The target is pantothenate kinase.

Target sequence: MGPGRLKLTPQQALSRLVPHILEMESLAHKRIAIGLAGGPGTGKSTLAAELVTMLNATHPGSAALVPMDGFHMRHAKLEAMGQTDYKGAPHTFEGADFVTFLHHLKTATGVVSGPGYSRKIEDVVEDAFAVQPEVRVLVVEGNYLLLSEGPFAGVRPLLDYAVFIDVPRELVRQRLMKRHGEEGLFTPERNAAHIERNDLPNYDLVSASQDRADVVIELAVER

Starting binder sequence: MAEYIREAFIKVFKLTEEELNEAIEEFVKAGYSPESTDPDKSPNGKKAFVAFQQLVERRLREKQ

The predicted pose of the binder on its target:
Amino acid sequence: MGPGRLKLTPQQALSRLVPHILEMESLAHKRIAIGLAGGPGTGKSTLAAELVTMLNATHPGSAALVPMDGFHMRHAKLEAMGQTDYKGAPHTFEGADFVTFLHHLKTATGVVSGPGYSRKIEDVVEDAFAVQPEVRVLVVEGNYLLLSEGPFAGVRPLLDYAVFIDVPRELVRQRLMKRHGEEGLFTPERNAAHIERNDLPNYDLVSASQDRADVVIELAVER
Amino acid sequence: MAEYIREAFIKVFKLTEEELNEAIEEFVKAGYSPESTDPDKSPNGKKAFVAFQQLVERRLREKQ
Repeated sequence: MGPGRLKLTPQQALSRLVPHILEMESLAHKRIAIGLAGGPGTGKSTLAAELVTMLNATHPGSAALVPMDGFHMRHAKLEAMGQTDYKGAPHTFEGADFVTFLHHLKTATGVVSGPGYSRKIEDVVEDAFAVQPEVRVLVVEGNYLLLSEGPFAGVRPLLDYAVFIDVPRELVRQRLMKRHGEEGLFTPERNAAHIERNDLPNYDLVSASQDRADVVIELAVER
Repeated sequence: MAEYIREAFIKVFKLTEEELNEAIEEFVKAGYSPESTDPDKSPNGKKAFVAFQQLVERRLREKQ
């Protein structure tokens, strides 16, 4: 019915993904895009960074990380909309700009710079990363890569391979509480309310999109 | 084995230096040159890299 589902540790996931991506890259005559989707707190950004590290270990300069996070709407825009409490939800991103950017990246022949998101200032940082012309593999990471509606709907057709990272909802809740507590900005009560009101509804929305992946990986604890 | 490859396995696969050296020893005993993963020195470097990555993953799984 849907995509195959594998329960893997991060290292097992990398051990499957690296050879698969190398095979696709060897057959491609153009830059390829690999998508890692999943809700907040699933570990997808860590896995994406690790995948880029391993791909670059096979051949230096061959892979680049492309995070969706830089396409948040700027904080001032969210304030003008009255939407700062919903930061992180799909409607608080410049999704159409992200689709345009990814399309450009797949065909670009020069250096392309892109925005990032800073947790320190809680806002967008321009020119936070660059993709060099020799990069053959884009590792695209974000929550909303597989949504079928709204501004992110144009992402999936641009992905040559799509992975959905699944982690049980309760484990995600625990991870988000830990992460927000370590950031130290807000009380535990405020962090818990934000998680219940915003992060977990976003998790549920994203989880409903997993059948658009080529593979679903349930990440397990290693060791 | 090239330093950047060693560093990648230590960081990503969470290996100690000793665990990495043991994995390399097993790789060599299986008949691979330690330089075989270097794309500048081996035309089959990616195949050798994949073989080593799978060896490392297997060793970690067996320690669980």

All structures and binding effects described here come from computation and are not experimental observations.

The first variant combines Q53M and Q54N in helix 3 of the binder, and predicted binding is improved. Q53 lies against target S15 and V18, and methionine keeps these contacts while extending to P19. Position 54, which has no consistent contact as glutamine, only grazes target S15 as asparagine. A flexible, nonpolar side chain plausibly suits the valine and proline surface better than an amide, although the effects of the two mutations cannot be separated. This variant becomes the parent sequence.

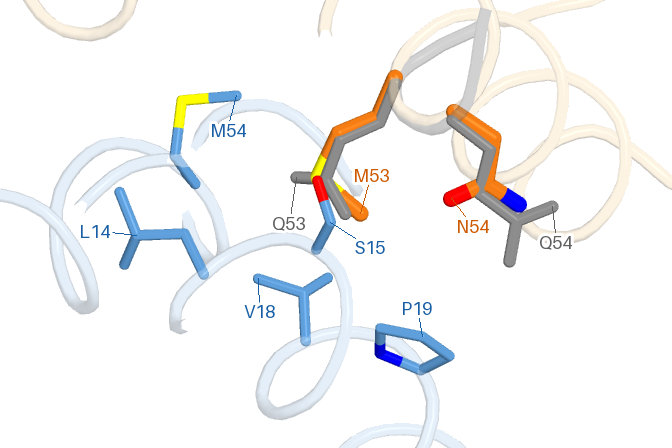
Q53M and Q54N near target S15, V18 and P19, with old side chains in gray, new ones in orange and target residues in blue. Only one of the repeated predictions is pictured each time, with dashes for its possible hydrogen bonds; only those that persist from model to model count as bonds in the text.

V12Q, in helix 1, is predicted to destabilize the complex greatly. In the parent sequence, V12 rests against target E50, T53 and M54, and its backbone forms a hydrogen bond with target Q11. The variant has no reliably modelled binding position, so its contacts cannot be compared. A longer, polar side chain may fit poorly in the space that valine fills.

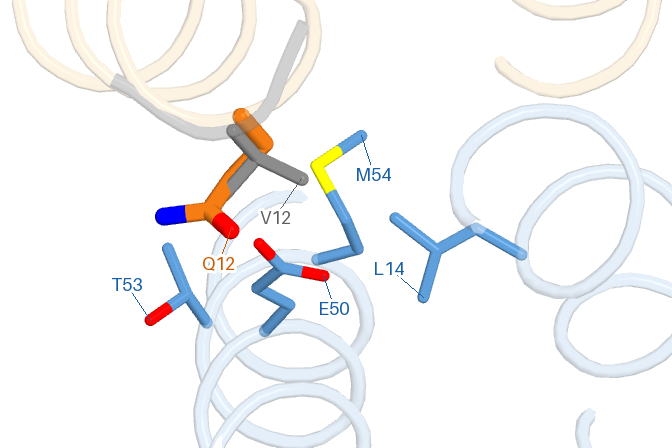
V12Q beside target L14, E50, T53 and M54.

With F49V, in helix 3, predicted binding is essentially unchanged. The phenylalanine spans target M54, A57 and T58, whereas valine reaches only T58. Binder V12 also loses its backbone hydrogen bond, and binder M53 exchanges target P19 for L14, while binder K46 gains contact with target T58 and H59. These gains may offset the losses. The parent sequence keeps F49.

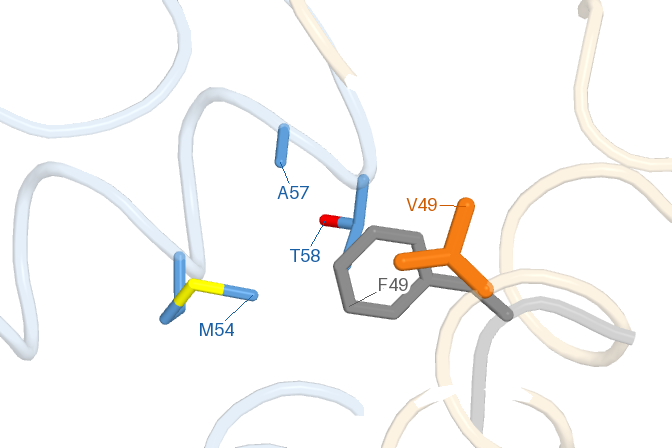
F49V beside target M54, A57 and T58.

The variant carrying F49A and M53L ranks lower. A49 touches only target T58, and L53 retains S15 and V18 but not P19. The backbone hydrogen bond of binder V12 disappears, as does the contact between binder K46 and target L22. Both new side chains are nonpolar, so the cost probably reflects size or shape, though it cannot be assigned to either mutation.

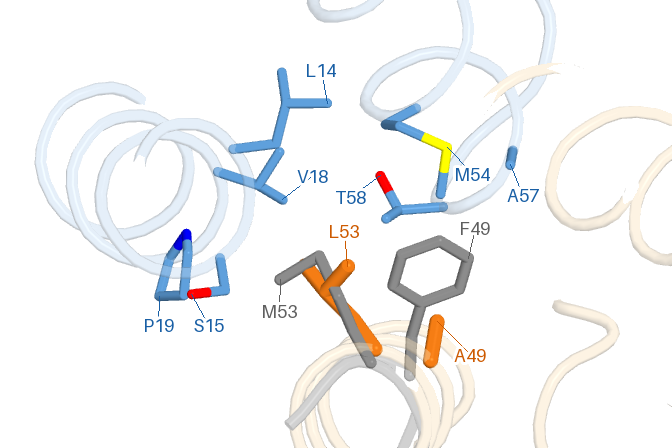
F49A and M53L with target S15, V18, P19, M54, A57 and T58.

G45P, in helix 3, is predicted to stabilize the complex. Neither glycine nor proline makes a lasting contact with the target, so contacts do not explain the gain. Glycine allows many backbone conformations and proline very few, so the mutation may help hold the neighboring binder residues in place. The parent sequence now carries G45P, Q53M and Q54N.

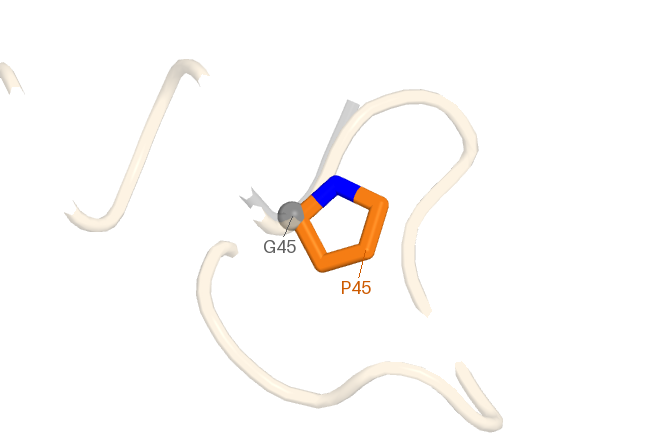
G45P, with no target residue close enough to be drawn.

Combining K46Q and F49L sharply reduces predicted binding. K46 lies along target L22 and forms a salt bridge with target E25. Neutral glutamine preserves the L22 contact but cannot supply the charge pair. L49 still meets target A57 and T58 but loses M54. Since the earlier valine also gives up M54 at little cost, the missing salt bridge is the likelier cause, but K46Q is not tested alone.

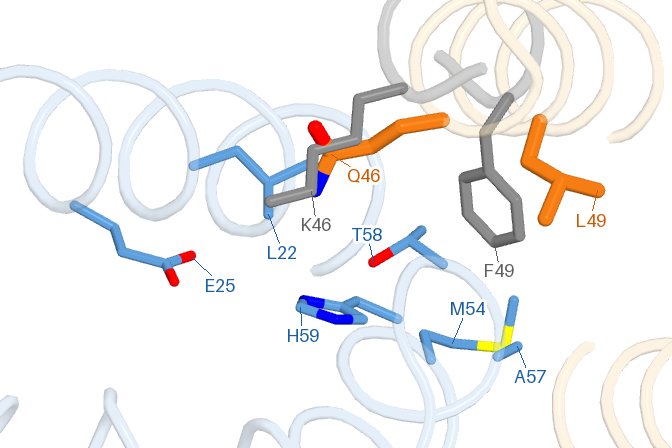
K46Q and F49L with target L22, E25, M54, A57 and T58.

The pair V12P and F13H ranks far lower, and no dependable arrangement of the complex emerges. In the parent sequence, F13 contacts target Q11 and M54, adjoining the patch covered by V12. Proline lacks a backbone amide hydrogen and can distort a helix, while histidine is smaller and more polar than phenylalanine. Either could disturb this end of helix 1.

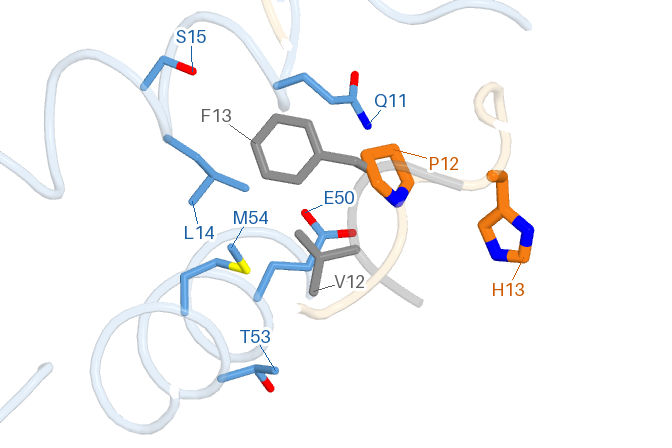
V12P and F13H laid onto the parent's pose, near target Q11, E50, T53 and M54.

E57G, in helix 3, is predicted to destabilize the complex severely. The glutamate lies against Q11, Q12 and S15, a polar stretch of target helix, and glycine maintains none of these contacts. A new contact between binder P39 and target H59 evidently does not compensate. Glycine may also loosen the binder's helix.

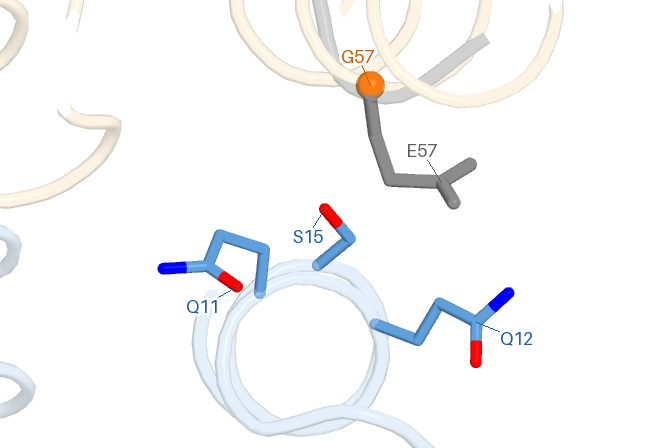
E57G beside target Q11, Q12 and S15.

Y4L, in helix 1, greatly reduces predicted binding. Leucine touches the same target residues as tyrosine, A57 and P60, although binder E57 loses contact with target S15. These changes do little to explain so large an effect. Aromatic rings often stack well against proline, and leucine may be a poor substitute for that flat surface.

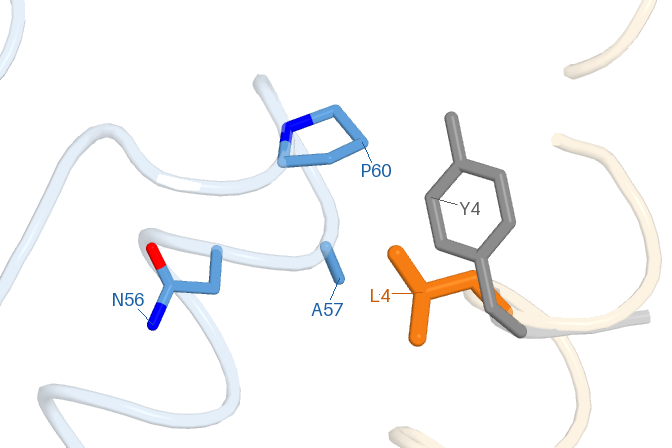
Y4L beside target N56, A57 and P60.

A variant with M53N and E57T ranks much lower. Where methionine lies against target S15, V18 and P19, asparagine only brushes L14, S15 and V18. T57 keeps target Q12 and S15 but loses Q11, and binder P39 again meets target H59. Both mutations shorten side chains facing the same target helix, and the thinner coverage probably accounts for the decline.

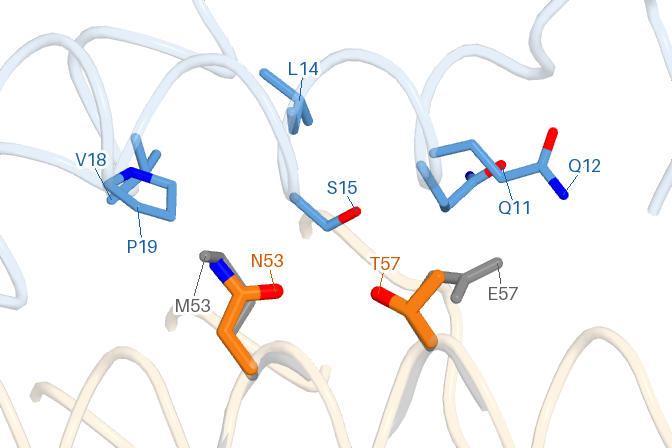
M53N and E57T with target Q11, Q12, S15, V18 and P19.

With E57A, predicted binding is again strongly reduced. Of glutamate's contacts with target Q11, Q12 and S15, only a faint touch on S15 remains. Because alanine favors helices, this result suggests that the cost of E57G comes from more than backbone flexibility, and that the glutamate side chain itself contributes.

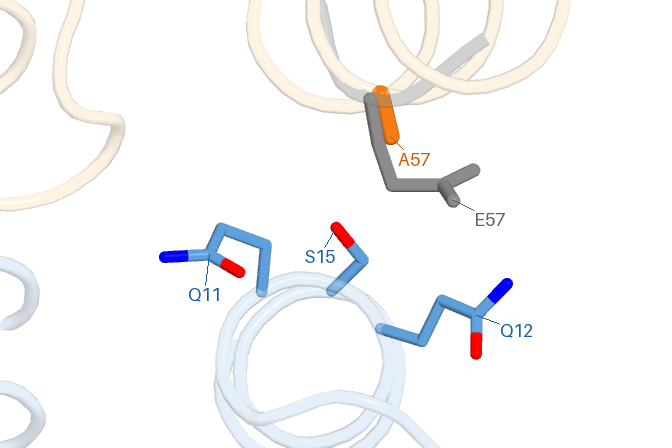
E57A beside target Q11, Q12 and S15.

Y4M ranks lower than the parent sequence. Methionine keeps target P60 but trades A57 for N56, while the adjacent binder residue I5 picks up A57. The penalty is smaller than that of leucine, perhaps because a flexible chain adapts more readily. Neither replacement matches tyrosine, which is consistent with a preference for a ring here.

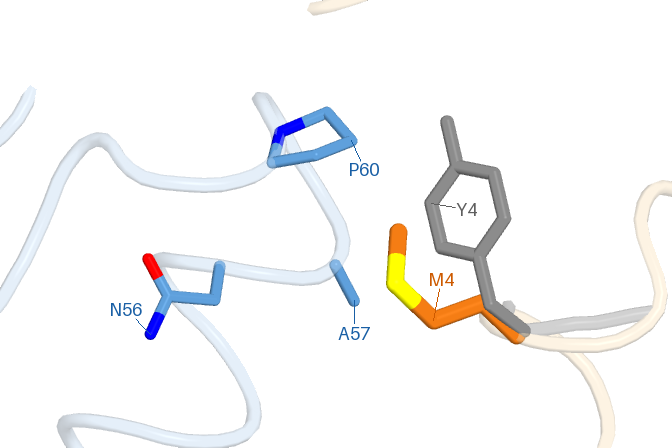
Y4M beside target N56, A57 and P60.

M53E is predicted to be highly destabilizing, and the binder can no longer be placed on the target with confidence. The mutation puts a carboxylate where methionine covers target S15, V18 and P19. Burying a charge against this largely nonpolar surface would mean stripping away water with little in return, a likely reason for the result.

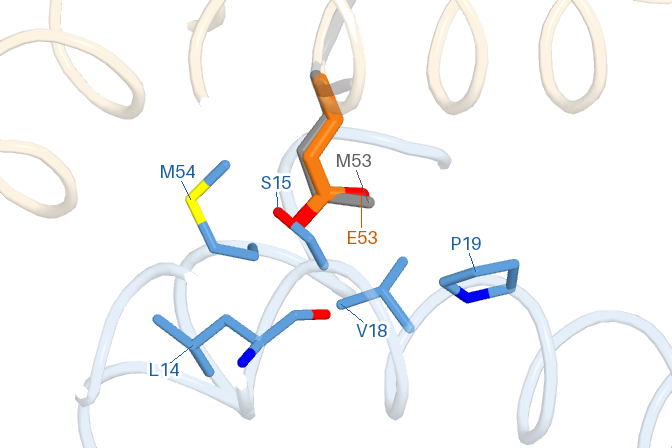
M53E laid onto the parent's pose, near target S15, V18 and P19.

Together, F9L and E57M bring a large reduction in predicted binding. In helix 1, F9 rests on target M54, which leucine hardly reaches. M57 preserves glutamate's contacts with target Q11, Q12 and S15, and binder P39 gains target H59. The penalty could come from the weaker covering of M54, from placing a nonpolar side chain among polar groups, or from both.

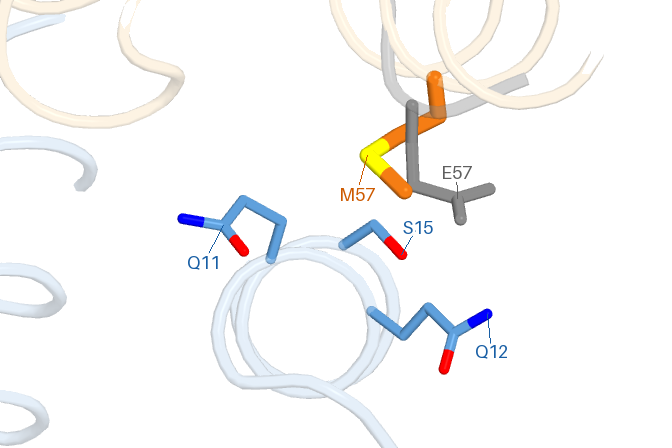
E57M beside target Q11, Q12 and S15.

The E57K variant ranks far lower. Lysine is long, yet it retains only target S15 and loses Q11 and Q12, with the contact between binder P39 and target H59 appearing once more. Length alone therefore seems insufficient. Across the substitutions at this position, the results suggest a preference for glutamate's combination of reach and negative charge.

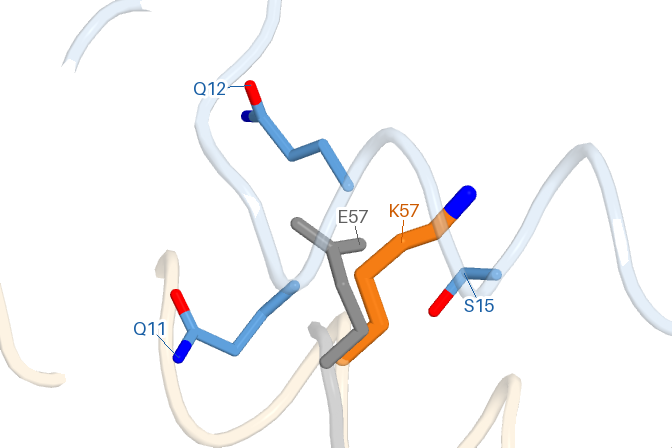
E57K beside target Q11, Q12 and S15.

F49R is predicted to destabilize the complex substantially. Arginine forms hydrogen bonds to the backbone of target A57 and T58 and stays against T58, but gives up phenylalanine's nonpolar contacts with M54 and A57. Valine loses those same contacts and is tolerated, so the difficulty may lie in accommodating a long, charged group. New hydrogen bonds do not guarantee a better interface.

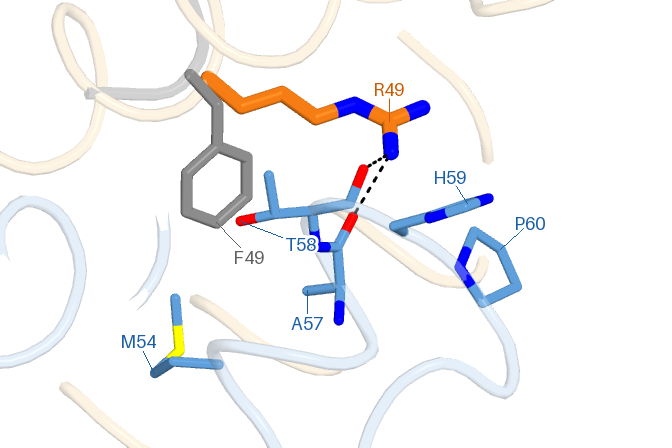
F49R beside target M54, A57, T58, H59 and P60.

With A8V and F13N, both in helix 1, predicted binding is greatly reduced and the modelled placement of the binder becomes unreliable. In the parent sequence, A8 lightly touches target T53, M54 and A57, and F13 lies against Q11 and M54. Valine may crowd the first site, while asparagine removes an aromatic surface from the second. Their separate contributions are unknown.

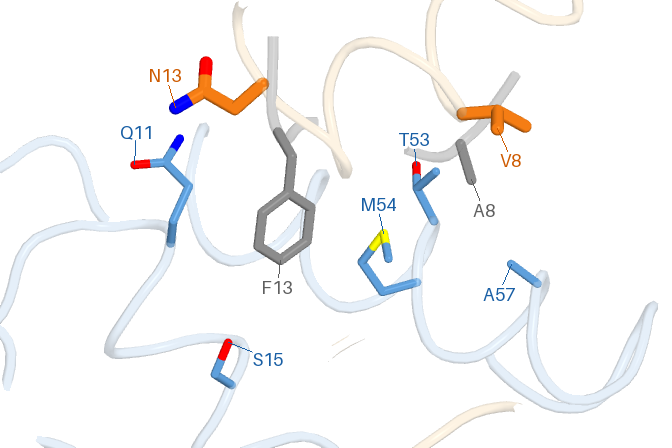
A8V and F13N laid onto the parent's pose, near target Q11, T53, M54 and A57.

The best design overall carries G45P, Q53M and Q54N. It ranks far higher than the starting binder, and its interface is predicted with confidence.

Final binder sequence: MAEYIREAFIKVFKLTEEELNEAIEEFVKAGYSPESTDPDKSPNPKKAFVAFMNLVERRLREKQ

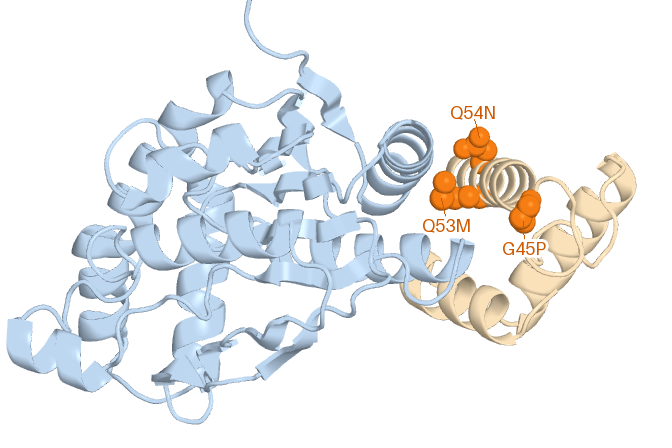
The final complex, with the target in pale blue, the binder in pale orange and side chains that differ from the start as orange spheres.

Against this target, the predictions favor a largely nonpolar interface flanked by specific charged residues. Binder F9, V12 and F13 gather around target M54, with a compact valine preferred at position 12 and its backbone bonded to target Q11. The support for both phenylalanines comes only from paired mutations. Position 4 favors tyrosine against target A57 and P60, and position 49 accepts phenylalanine or valine near target T58. Methionine at position 53 covers target V18 and P19, assisted at P19 by binder V50. At the flanks, the models favor glutamate at position 57 against target Q11, Q12 and S15, and probably lysine at position 46 to pair with target E25. Proline is favored at position 45 despite having no steady target contact. The changes to avoid are charges at positions 49 and 53, polar residues or proline in the V12 and F13 patch, loss of the Y4 ring, and shortening E57 or reversing its charge.